# Editing a nanobody against the PH domain of CNT-1

The target is the PH domain of CNT-1, an Arf-GAP with ANK repeat and PH domain-containing protein from *Caenorhabditis elegans*.

Target sequence: DVMMEGYLYKRSSNAFKTWNRRWFQIKDKQLLYSHRSTDLEPATIMEENLRICLVRPAPSNIDRIGCFELVTPTRIHLLQADSESLCQDWMRALQRTIL

Starting nanobody, the first parent sequence (both chains are numbered sequentially from the first residue shown): QVQLVESGGGSAQPGGSLRLSCAVSGSISNILFIGWFRQAPGKQRELVARIIKDDDLTNYADSVKGRFTISRDNGWNTVYLQSNSLKPEDSAVYYCNVLKANALGDEPYQYWGQGTQVTVSS

Here is the predicted structure of the unmutated complex.
Amino acid sequence: DVMMEGYLYKRSSNAFKTWNRRWFQIKDKQLLYSHRSTDLEPATIMEENLRICLVRPAPSNIDRIGCFELVTPTRIHLLQADSESLCQDWMRALQRTIL
Amino acid sequence: QVQLVESGGGSAQPGGSLRLSCAVSGSISNILFIGWFRQAPGKQRELVARIIKDDDLTNYADSVKGRFTISRDNGWNTVYLQSNSLKPEDSAVYYCNVLKANALGDEPYQYWGQGTQVTVSS
Repeated sequence: DVMMEGYLYKRSSNAFKTWNRRWFQIKDKQLLYSHRSTDLEPATIMEENLRICLVRPAPSNIDRIGCFELVTPTRIHLLQADSESLCQDWMRALQRTIL
Repeated sequence: QVQLVESGGGSAQPGGSLRLSCAVSGSISNILFIGWFRQAPGKQRELVARIIKDDDLTNYADSVKGRFTISRDNGWNTVYLQSNSLKPEDSAVYYCNVLKANALGDEPYQYWGQGTQVTVSS
């Protein structure tokens, strides 16, 4: 049921704009995350319905490699994969899930 | 402020067609996309088709590719969904949707119409 999983950094929405590493999963048309891949605690739902979202490359002013955005009705999430290649893999997986 | 009014819904037989229209009023500045979504009873709302404003690129859900066509007029005053080869699985409330970003591009604003029912007999 997991369409894709792996670590991504997410930029916090608070004023500090810190980057937090989380284990993400695309599962059942949802985007979920937890602190680590081995965590037994329930994952946090970042987005419960990916089919209404838009995935796009990060703005050019982001000074980090491997960034992309998930645009939801309530938030624009800025995420970073460990490489540009993984970033493209994540964007393709999200786009496939959306369509 | 954007206001959206759908029309063109109704009943169809399998294999039939309906043309949905969305009248768009208000500012179209900073639109990311405009399109059609649908929601059947007991299911989550899902994308049907959309036009990405900046490059005029269209996205279609896999379930409607080759059967549905999204289009617009030159002024973005009306967006259309030509829904051909309808199936009972297409029965749902269809919503027009506009997603805008603020001027800085970091916060989304979403506008939905009231929806129009499409019912395809089984």

The structures and effects below are computed by a prediction model, not measured, and real binding may differ.

## R50A/P108A

R50 sits in CDR2 of the nanobody, where its side chain hydrogen-bonds to the backbone of the target's C53 and lies against the target's L54. P108, in CDR3, rests on the target's T74, R75 and I76. This variant replaces both with alanine.

All told, the R50A/P108A variant is predicted to bind the target far more weakly, so the parent sequence stays as it was. The model cannot place the new side chains reliably. Alanine is probably too small and plain to replace either residue, though the pair doesn't show which loss matters more.

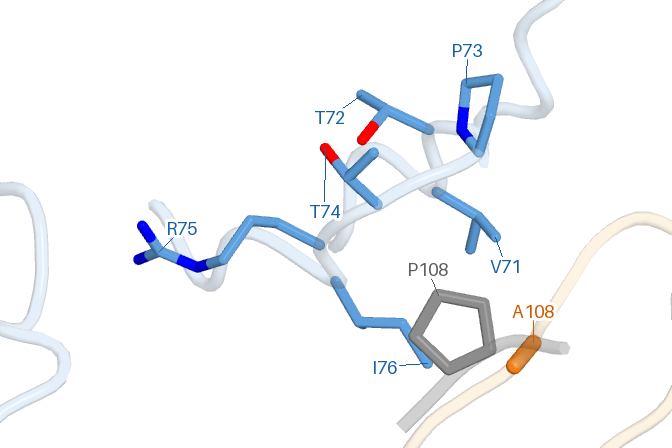
P108A in close-up, with the old side chain in gray, the new one in orange and target residues V71, T72, P73, T74, R75 and I76 in blue. Each close-up shows one of several predicted models, with close polar atoms joined by dashes; the description keeps to bonds found in a majority of the models.

## F33D/R50N/D106Q

F33, in CDR1, packs its ring against the target's L54, next to R50 with its hydrogen bond to C53. D106, in CDR3, makes only light contact with the target's I76. The edits put aspartate at 33, asparagine at 50 and glutamine at 106.

Once F33D/R50N/D106Q is introduced, the modelled interaction between this binder and the target weakens greatly, and the parent sequence is kept. No trustworthy contacts emerge for the new residues. One likely contributor is F33D, which sets a negative charge where an aromatic ring met a greasy leucine.

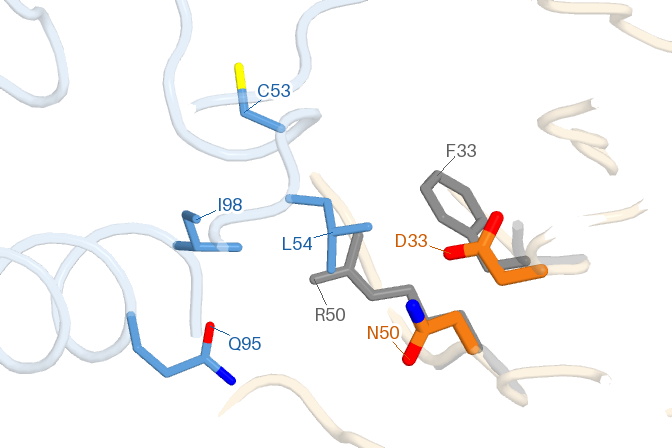
F33D and R50N in close-up, with target residues C53, L54, Q95 and I98.

## N59A/D106S/P108I

N59, in CDR2, lightly touches the target's Q95 and L99. D106 brushes I76, and P108 covers T74, R75 and I76. Here they become alanine, serine and isoleucine.

Should the binder carry N59A/D106S/P108I, its affinity for the target is predicted to fall, by a plain margin. The parent sequence is unchanged. The new contacts are too uncertain to read, so the model offers no clear reason. Isoleucine is hydrophobic, but in this company that isn't enough.

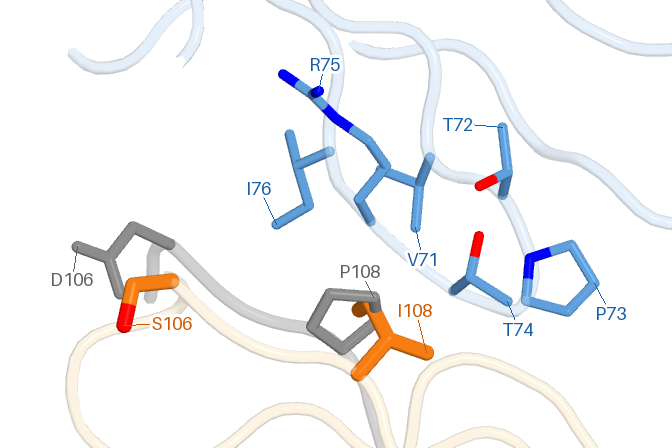
P108I and D106S in close-up, with target residues V71, T72, P73, T74, R75 and I76.

## R50L/I52M/P108W

Three binder residues change: R50, with its hydrogen bond to C53 and its packing on L54; I52 in CDR2, which grazes the target's L54; and P108, on T74, R75 and I76. They become leucine, methionine and tryptophan.

Tried R50L/I52M/P108W; binding to the target drops plainly, per model, and the parent sequence stands. The new side chains have no dependable positions. Leucine cannot make arginine's side-chain hydrogen bond, which may be part of the cost, but the three edits can't be separated.

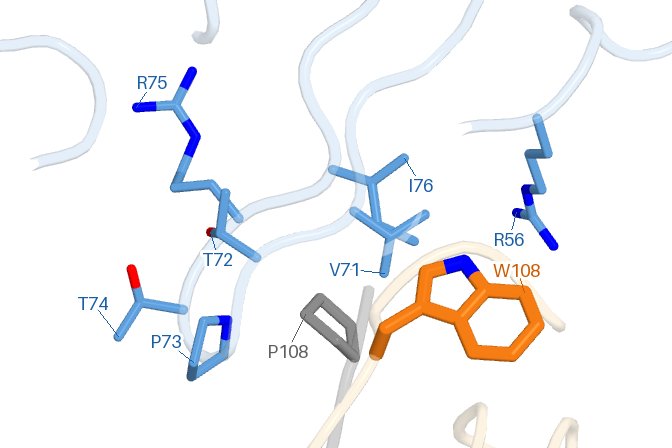
P108W in close-up, with target residues R56, V71, T72, P73, T74, R75 and I76.

## N59S

This variant makes a single edit in CDR2. N59 lightly touches the target's Q95 and L99, and serine takes its place.

annotation // N59S // probably a better binder, by a plain margin.

N59S is carried forward. S59 now packs on the target's L99, and the whole pose shifts. Binder L47 reaches the target's I52, the backbone of Y60 hydrogen-bonds to R51, and D62 forms a salt bridge with R51. In exchange, E46 gives up its packing and salt bridge with R51, and R50 no longer packs on L54. Serine is smaller than asparagine, which may allow the closer fit against L99.

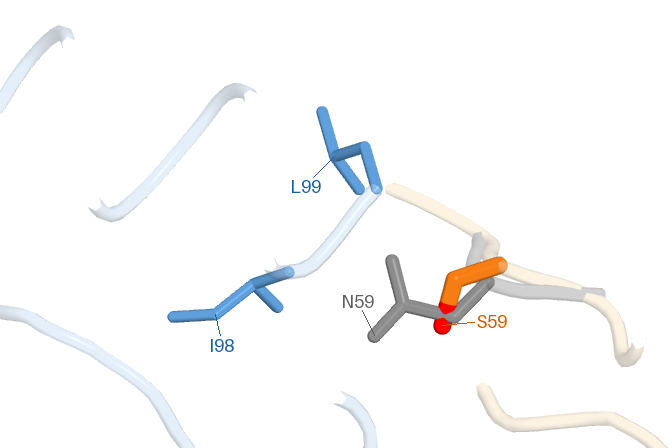
N59S in close-up, with target residues I98 and L99.

## E107R/P108V

E107, in CDR3, is a negative residue that lightly touches the target's I76. Its neighbor P108 now packs on P73 as well as T74, R75 and I76. The edits bring in arginine and valine.

All told, the E107R/P108V variant is predicted to bind the target much more weakly, and the parent sequence remains. The model gives no reliable placement for either new residue. With both changed at once, the loss can't be assigned to one of them.

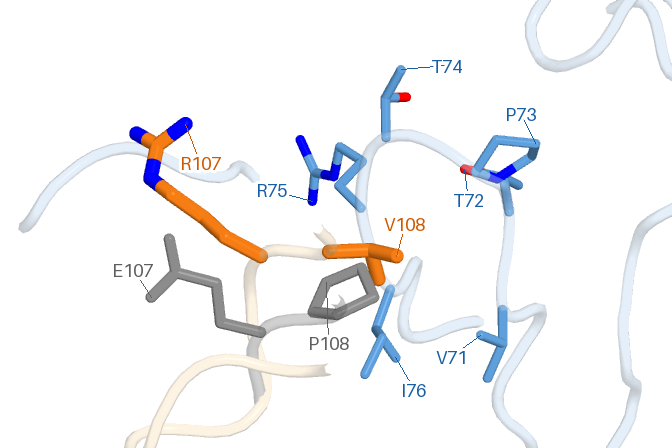
E107R and P108V in close-up, with target residues V71, T72, P73, T74, R75 and I76.

## E107R

This variant changes E107 alone, again to arginine. As before, the glutamate has only its light touch on I76.

Once E107R is introduced, the modelled interaction between this binder and the target weakens greatly. The parent sequence keeps its glutamate. R107 lies close to the target's R75, and S59 loses its packing on L99. Two positive charges near each other probably repel, which may explain part of the drop in this pose.

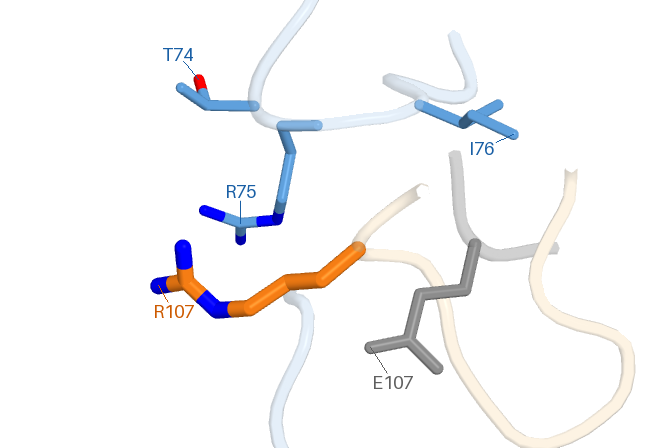
E107R in close-up, with target residues T74, R75 and I76.

## L32I/G105T/P108V

L32, in CDR1, lightly touches the target's L54, R56 and V71. G105, in CDR3, hydrogen-bonds through its backbone to R56. P108 packs on P73, T74, R75 and I76. They become isoleucine, threonine and valine.

Should the binder carry L32I/G105T/P108V, its affinity for the target is predicted to rise plainly. All three edits join the parent sequence. I32 packs on V71, while T105 has no steady contact. V108 keeps all four of proline's neighbors and adds a backbone-to-backbone hydrogen bond with T74. D106 now hydrogen-bonds to S13 and packs on R75, and binder L47 gains the target's L99. S59's packing on L99 and the links from Y60 and D62 to R51 are lost. Proline's ring restricts backbone hydrogen bonding, so valine may help there, but the gain belongs to the trio.

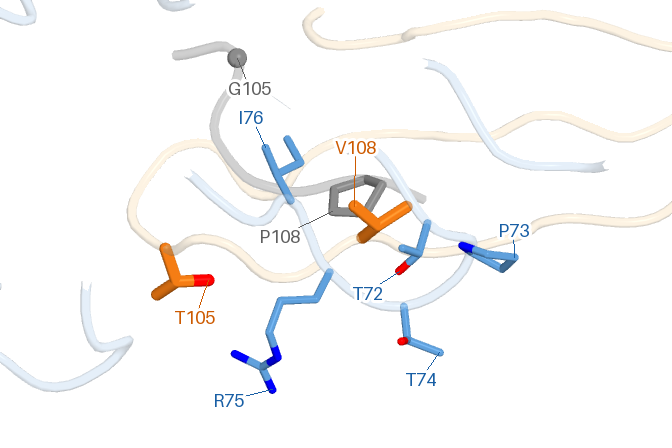
G105T and P108V in close-up, with target residues T72, P73, T74, R75 and I76.

## R50E/L99S/D106G

R50 holds the backbone of C53 and packs on L54. The binder's own L99, in CDR3, packs on the target's P73. D106 hydrogen-bonds to S13, packs on and forms a salt bridge with R75, and pairs backbone to backbone with I76. The edits are glutamate, serine and glycine.

Tried R50E/L99S/D106G; binding to the target drops sharply, per model. The parent sequence is retained, and the new contacts can't be read with confidence. Glycine has no side chain to keep the charge pairing with R75, a likely part of the loss.

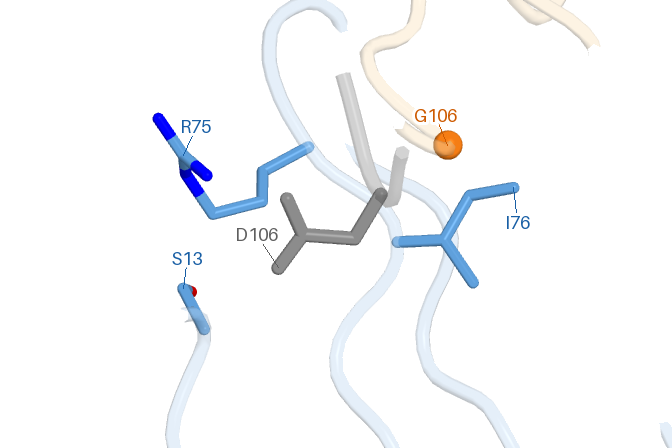
D106G in close-up, with target residues S13, R75 and I76.

## S59I/L99M

S59 now only lightly touches the target's L99, while the binder's L99 packs on P73. This variant tests isoleucine at 59 and methionine at 99.

annotation // S59I/L99M // probably a much worse binder.

The parent sequence doesn't change. I59 makes light contact with the target's L54 and L99, and M99 packs on T72 as well as P73. Binder L47, however, no longer packs on the target's L99. These contacts don't account for so large a drop.

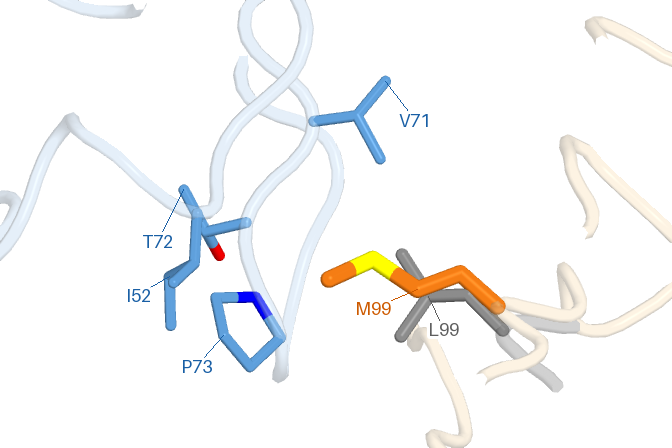
L99M in close-up, with target residues I52, V71, T72 and P73.

## F33L/S59N/V108K

F33 now just grazes the target's I52, and S59 the target's L99. V108 packs across P73, T74, R75 and I76 and pairs with T74 through the backbone. The edits are leucine, a return to asparagine, and lysine.

All told, the F33L/S59N/V108K variant is predicted to bind the target far more weakly, leaving the parent sequence in place. No new contact is modelled reliably. V108K puts a positive charge on a patch that includes the target's R75, a plausible source of repulsion.

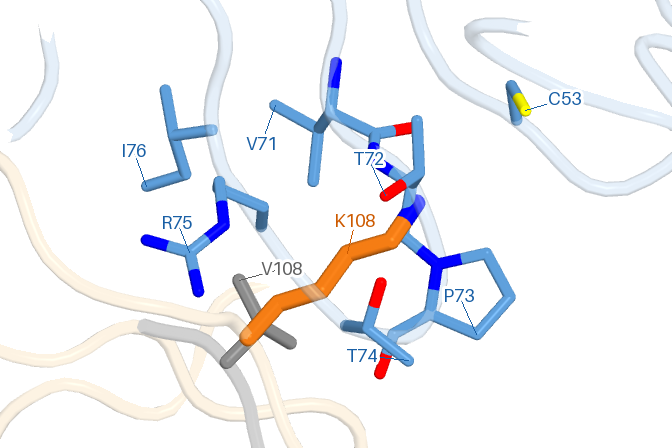
V108K in close-up, with target residues C53, V71, T72, P73, T74, R75 and I76.

## I32L/S59L

I32 packs on the target's V71, and S59 lightly touches the target's L99. Both become leucine, which at 32 restores the starting residue.

Once I32L/S59L is introduced, the modelled interaction between this binder and the target weakens plainly, and the parent sequence is kept. L32 has only light contacts with L54, R56 and V71. L59 packs on I98 and L99, and D106 gains packing on I76, but binder L47 lets go of the target's L99. The extra greasy contact at 59 apparently doesn't repay what is lost elsewhere.

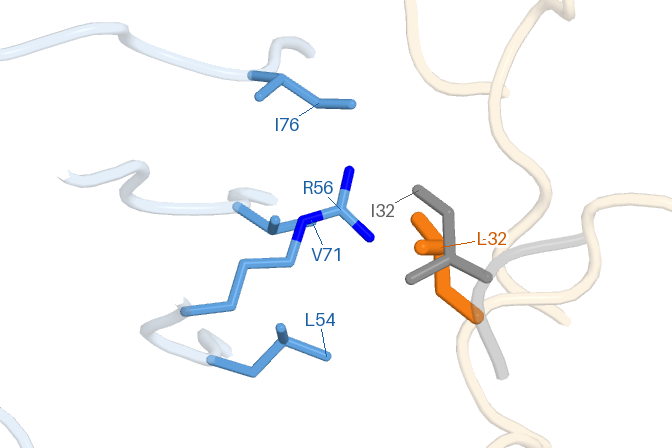
I32L in close-up, with target residues L54, R56, V71 and I76.

## N102V

N102 is in CDR3 but has no steady contact with the target. Valine replaces it.

Should the binder carry N102V, its affinity for the target is predicted to hold about steady. The edit isn't carried forward. V102 also stays clear of the target. Elsewhere, R50 gains a hydrogen bond to the backbone of the target's I52 and D106 packs on I76, while D106 loses its hydrogen bond to S13 and its packing on R75, and V108 loses its backbone pairing with T74. These changes may roughly cancel.

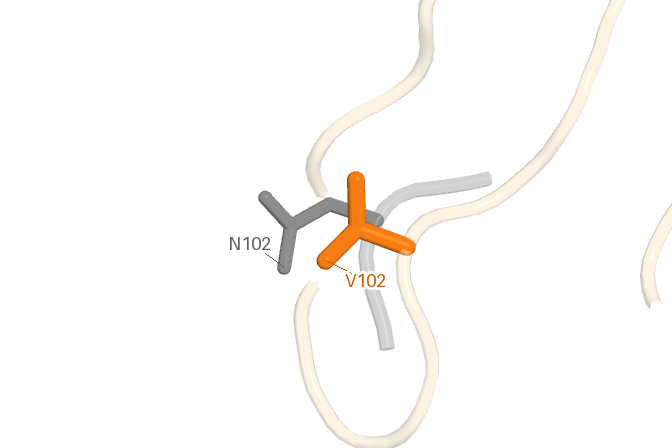
N102V in close-up, where no target residue is near enough to be drawn.

## F33L/I34V

Both edits are in CDR1. F33 lightly touches the target's I52, and I34 has no steady contact. They become leucine and valine, each a slightly smaller hydrophobic residue.

Tried F33L/I34V; binding to the target rises plainly, per model. Both edits enter the parent sequence. Neither new residue touches the target steadily, and Q110 in CDR3 even loses its packing on P73. The contacts therefore don't explain the gain, and the pair doesn't show which edit brings it.

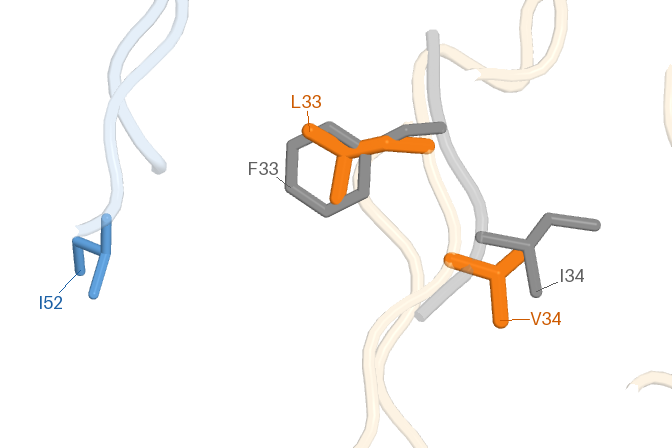
F33L and I34V in close-up, with target residue I52.

## E107R in the current parent sequence

The same edit is now made in a changed background. E107 lightly touches the target's T74 and R75.

annotation // E107R // probably a neutral change.

The parent sequence keeps E107. R107 has the same light contacts with T74 and R75. Nearness to a like charge is evidently not always costly in the model; its effect seems to depend on the surrounding pose.

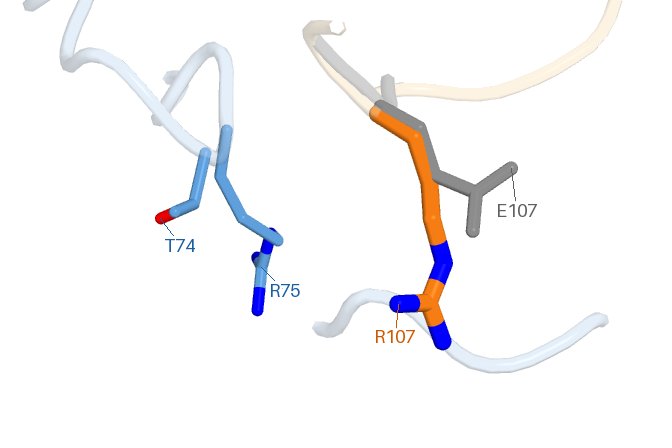
E107R in close-up, with target residues T74 and R75.

## I32N/R50P/S59E

I32 packs on V71, R50 hydrogen-bonds to the backbone of C53, and S59 lightly touches the target's L99. Asparagine, proline and glutamate replace them.

All told, the I32N/R50P/S59E variant is predicted to bind the target far more weakly, and the parent sequence holds. The new residues can't be placed with confidence. Proline's side chain cannot hydrogen-bond to C53, a probable part of the loss.

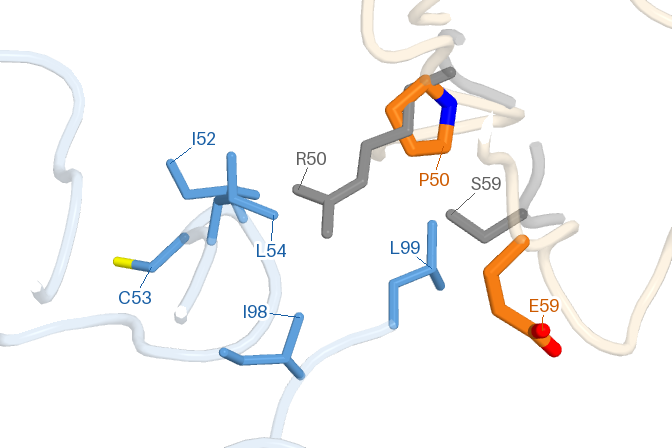
R50P and S59E in close-up, with target residues I52, C53, L54, I98 and L99.

## V108Y

V108 packs on P73, T74, R75 and I76 and shares a backbone hydrogen bond with T74. Here tyrosine replaces it, with no other edit.

Once V108Y is introduced, the modelled interaction between this binder and the target weakens greatly. The parent sequence keeps valine. The model doesn't settle on a contact for Y108, but as the only edit it carries the whole effect. Tyrosine is much larger than valine and probably fits this spot poorly.

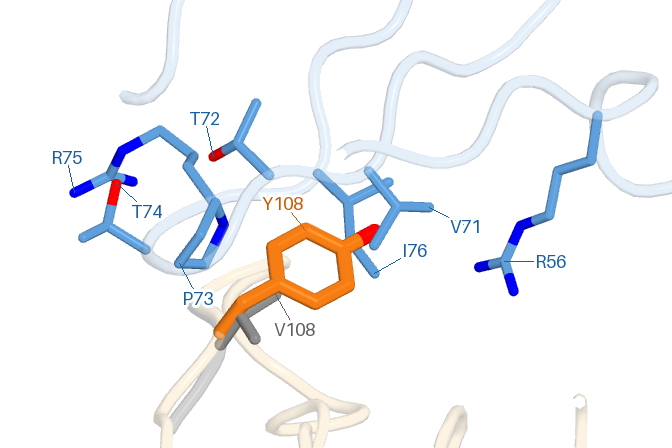
V108Y in close-up, with target residues R56, V71, T72, P73, T74, R75 and I76.

## I32L/L99V/Q110Y

I32 packs on V71, and the binder's L99 packs on P73, which Q110 also touches lightly. The edits are leucine, valine and tyrosine.

Should the binder carry I32L/L99V/Q110Y, its affinity for the target is predicted to fall sharply, so the parent sequence is retained. The new contacts are unclear. Valine is shorter than leucine and may reach P73 less well, but the three edits remain entangled.

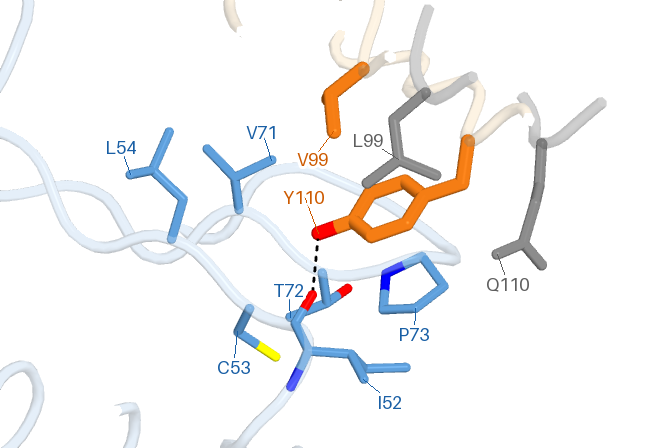
L99V and Q110Y in close-up, with target residues I52, C53, L54, V71, T72 and P73.

## R50D/E107A

R50 keeps its side-chain hydrogen bond to the backbone of C53, and E107 its light touch on T74 and R75. Aspartate and alanine replace them.

Tried R50D/E107A; binding to the target drops sharply, per model, and the parent sequence is unchanged. Neither new residue has a dependable pose. Aspartate is shorter than arginine and opposite in charge, so it probably can't take over the contact with C53.

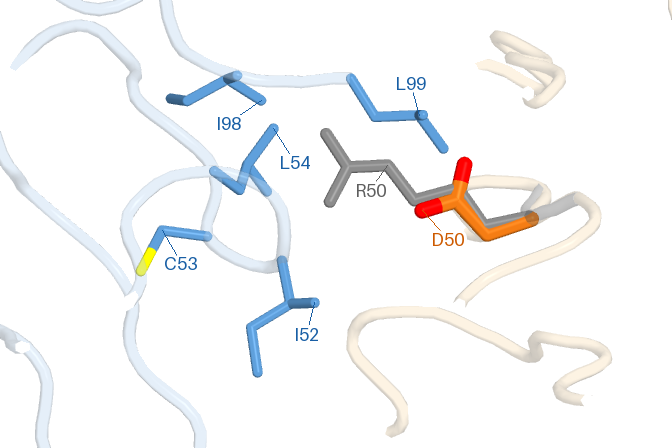
R50D in close-up, with target residues I52, C53, L54, I98 and L99.

## The best design

The best design overall is the F33L/I34V variant, which also carries N59S and L32I/G105T/P108V. It is predicted to bind far more strongly than the starting nanobody.

Final nanobody sequence: QVQLVESGGGSAQPGGSLRLSCAVSGSISNIILVGWFRQAPGKQRELVARIIKDDDLTSYADSVKGRFTISRDNGWNTVYLQSNSLKPEDSAVYYCNVLKANALTDEVYQYWGQGTQVTVSS

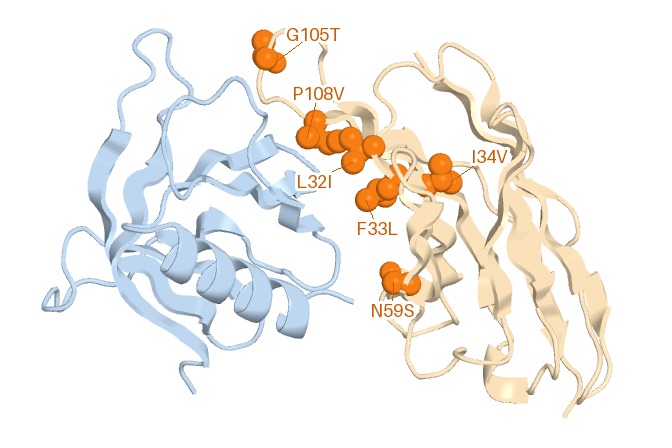
The whole final complex, with the target in pale blue, the binder in pale orange and the side chains that differ from the start as orange spheres.

## What this target wants from a binder

The predictions favor a compact hydrophobic residue at 108, against P73 to I76 of the target. Valine does well there as part of a trio, tyrosine alone is costly, and the variants with alanine, isoleucine, tryptophan or lysine also lose, though always with other edits.

At 50, they favor arginine, whose side chain reaches the backbone of C53. Every variant that replaces it fares worse, whether the newcomer is small, greasy, acidic or proline, but never as a lone edit. D106 likewise looks worth keeping for its charge pairing with R75, and binder L99 for its packing on P73; their replacements, too, were tried only in company.

Isoleucine at 32 suits V71, with the same caution. Serine at 59 is better supported, since N59S helps by itself and larger or charged replacements appear only in losing variants. Binder residues F37 and L47 give the target's I52 greasy partners, though neither was edited.

What to avoid, then, is bulk or positive charge at 108 and the loss of arginine at 50. Position 107 calls for testing in context, since the same arginine is harmful in one parent sequence and neutral in another. And F33L/I34V is a reminder that a predicted gain can come without any new contact to explain it.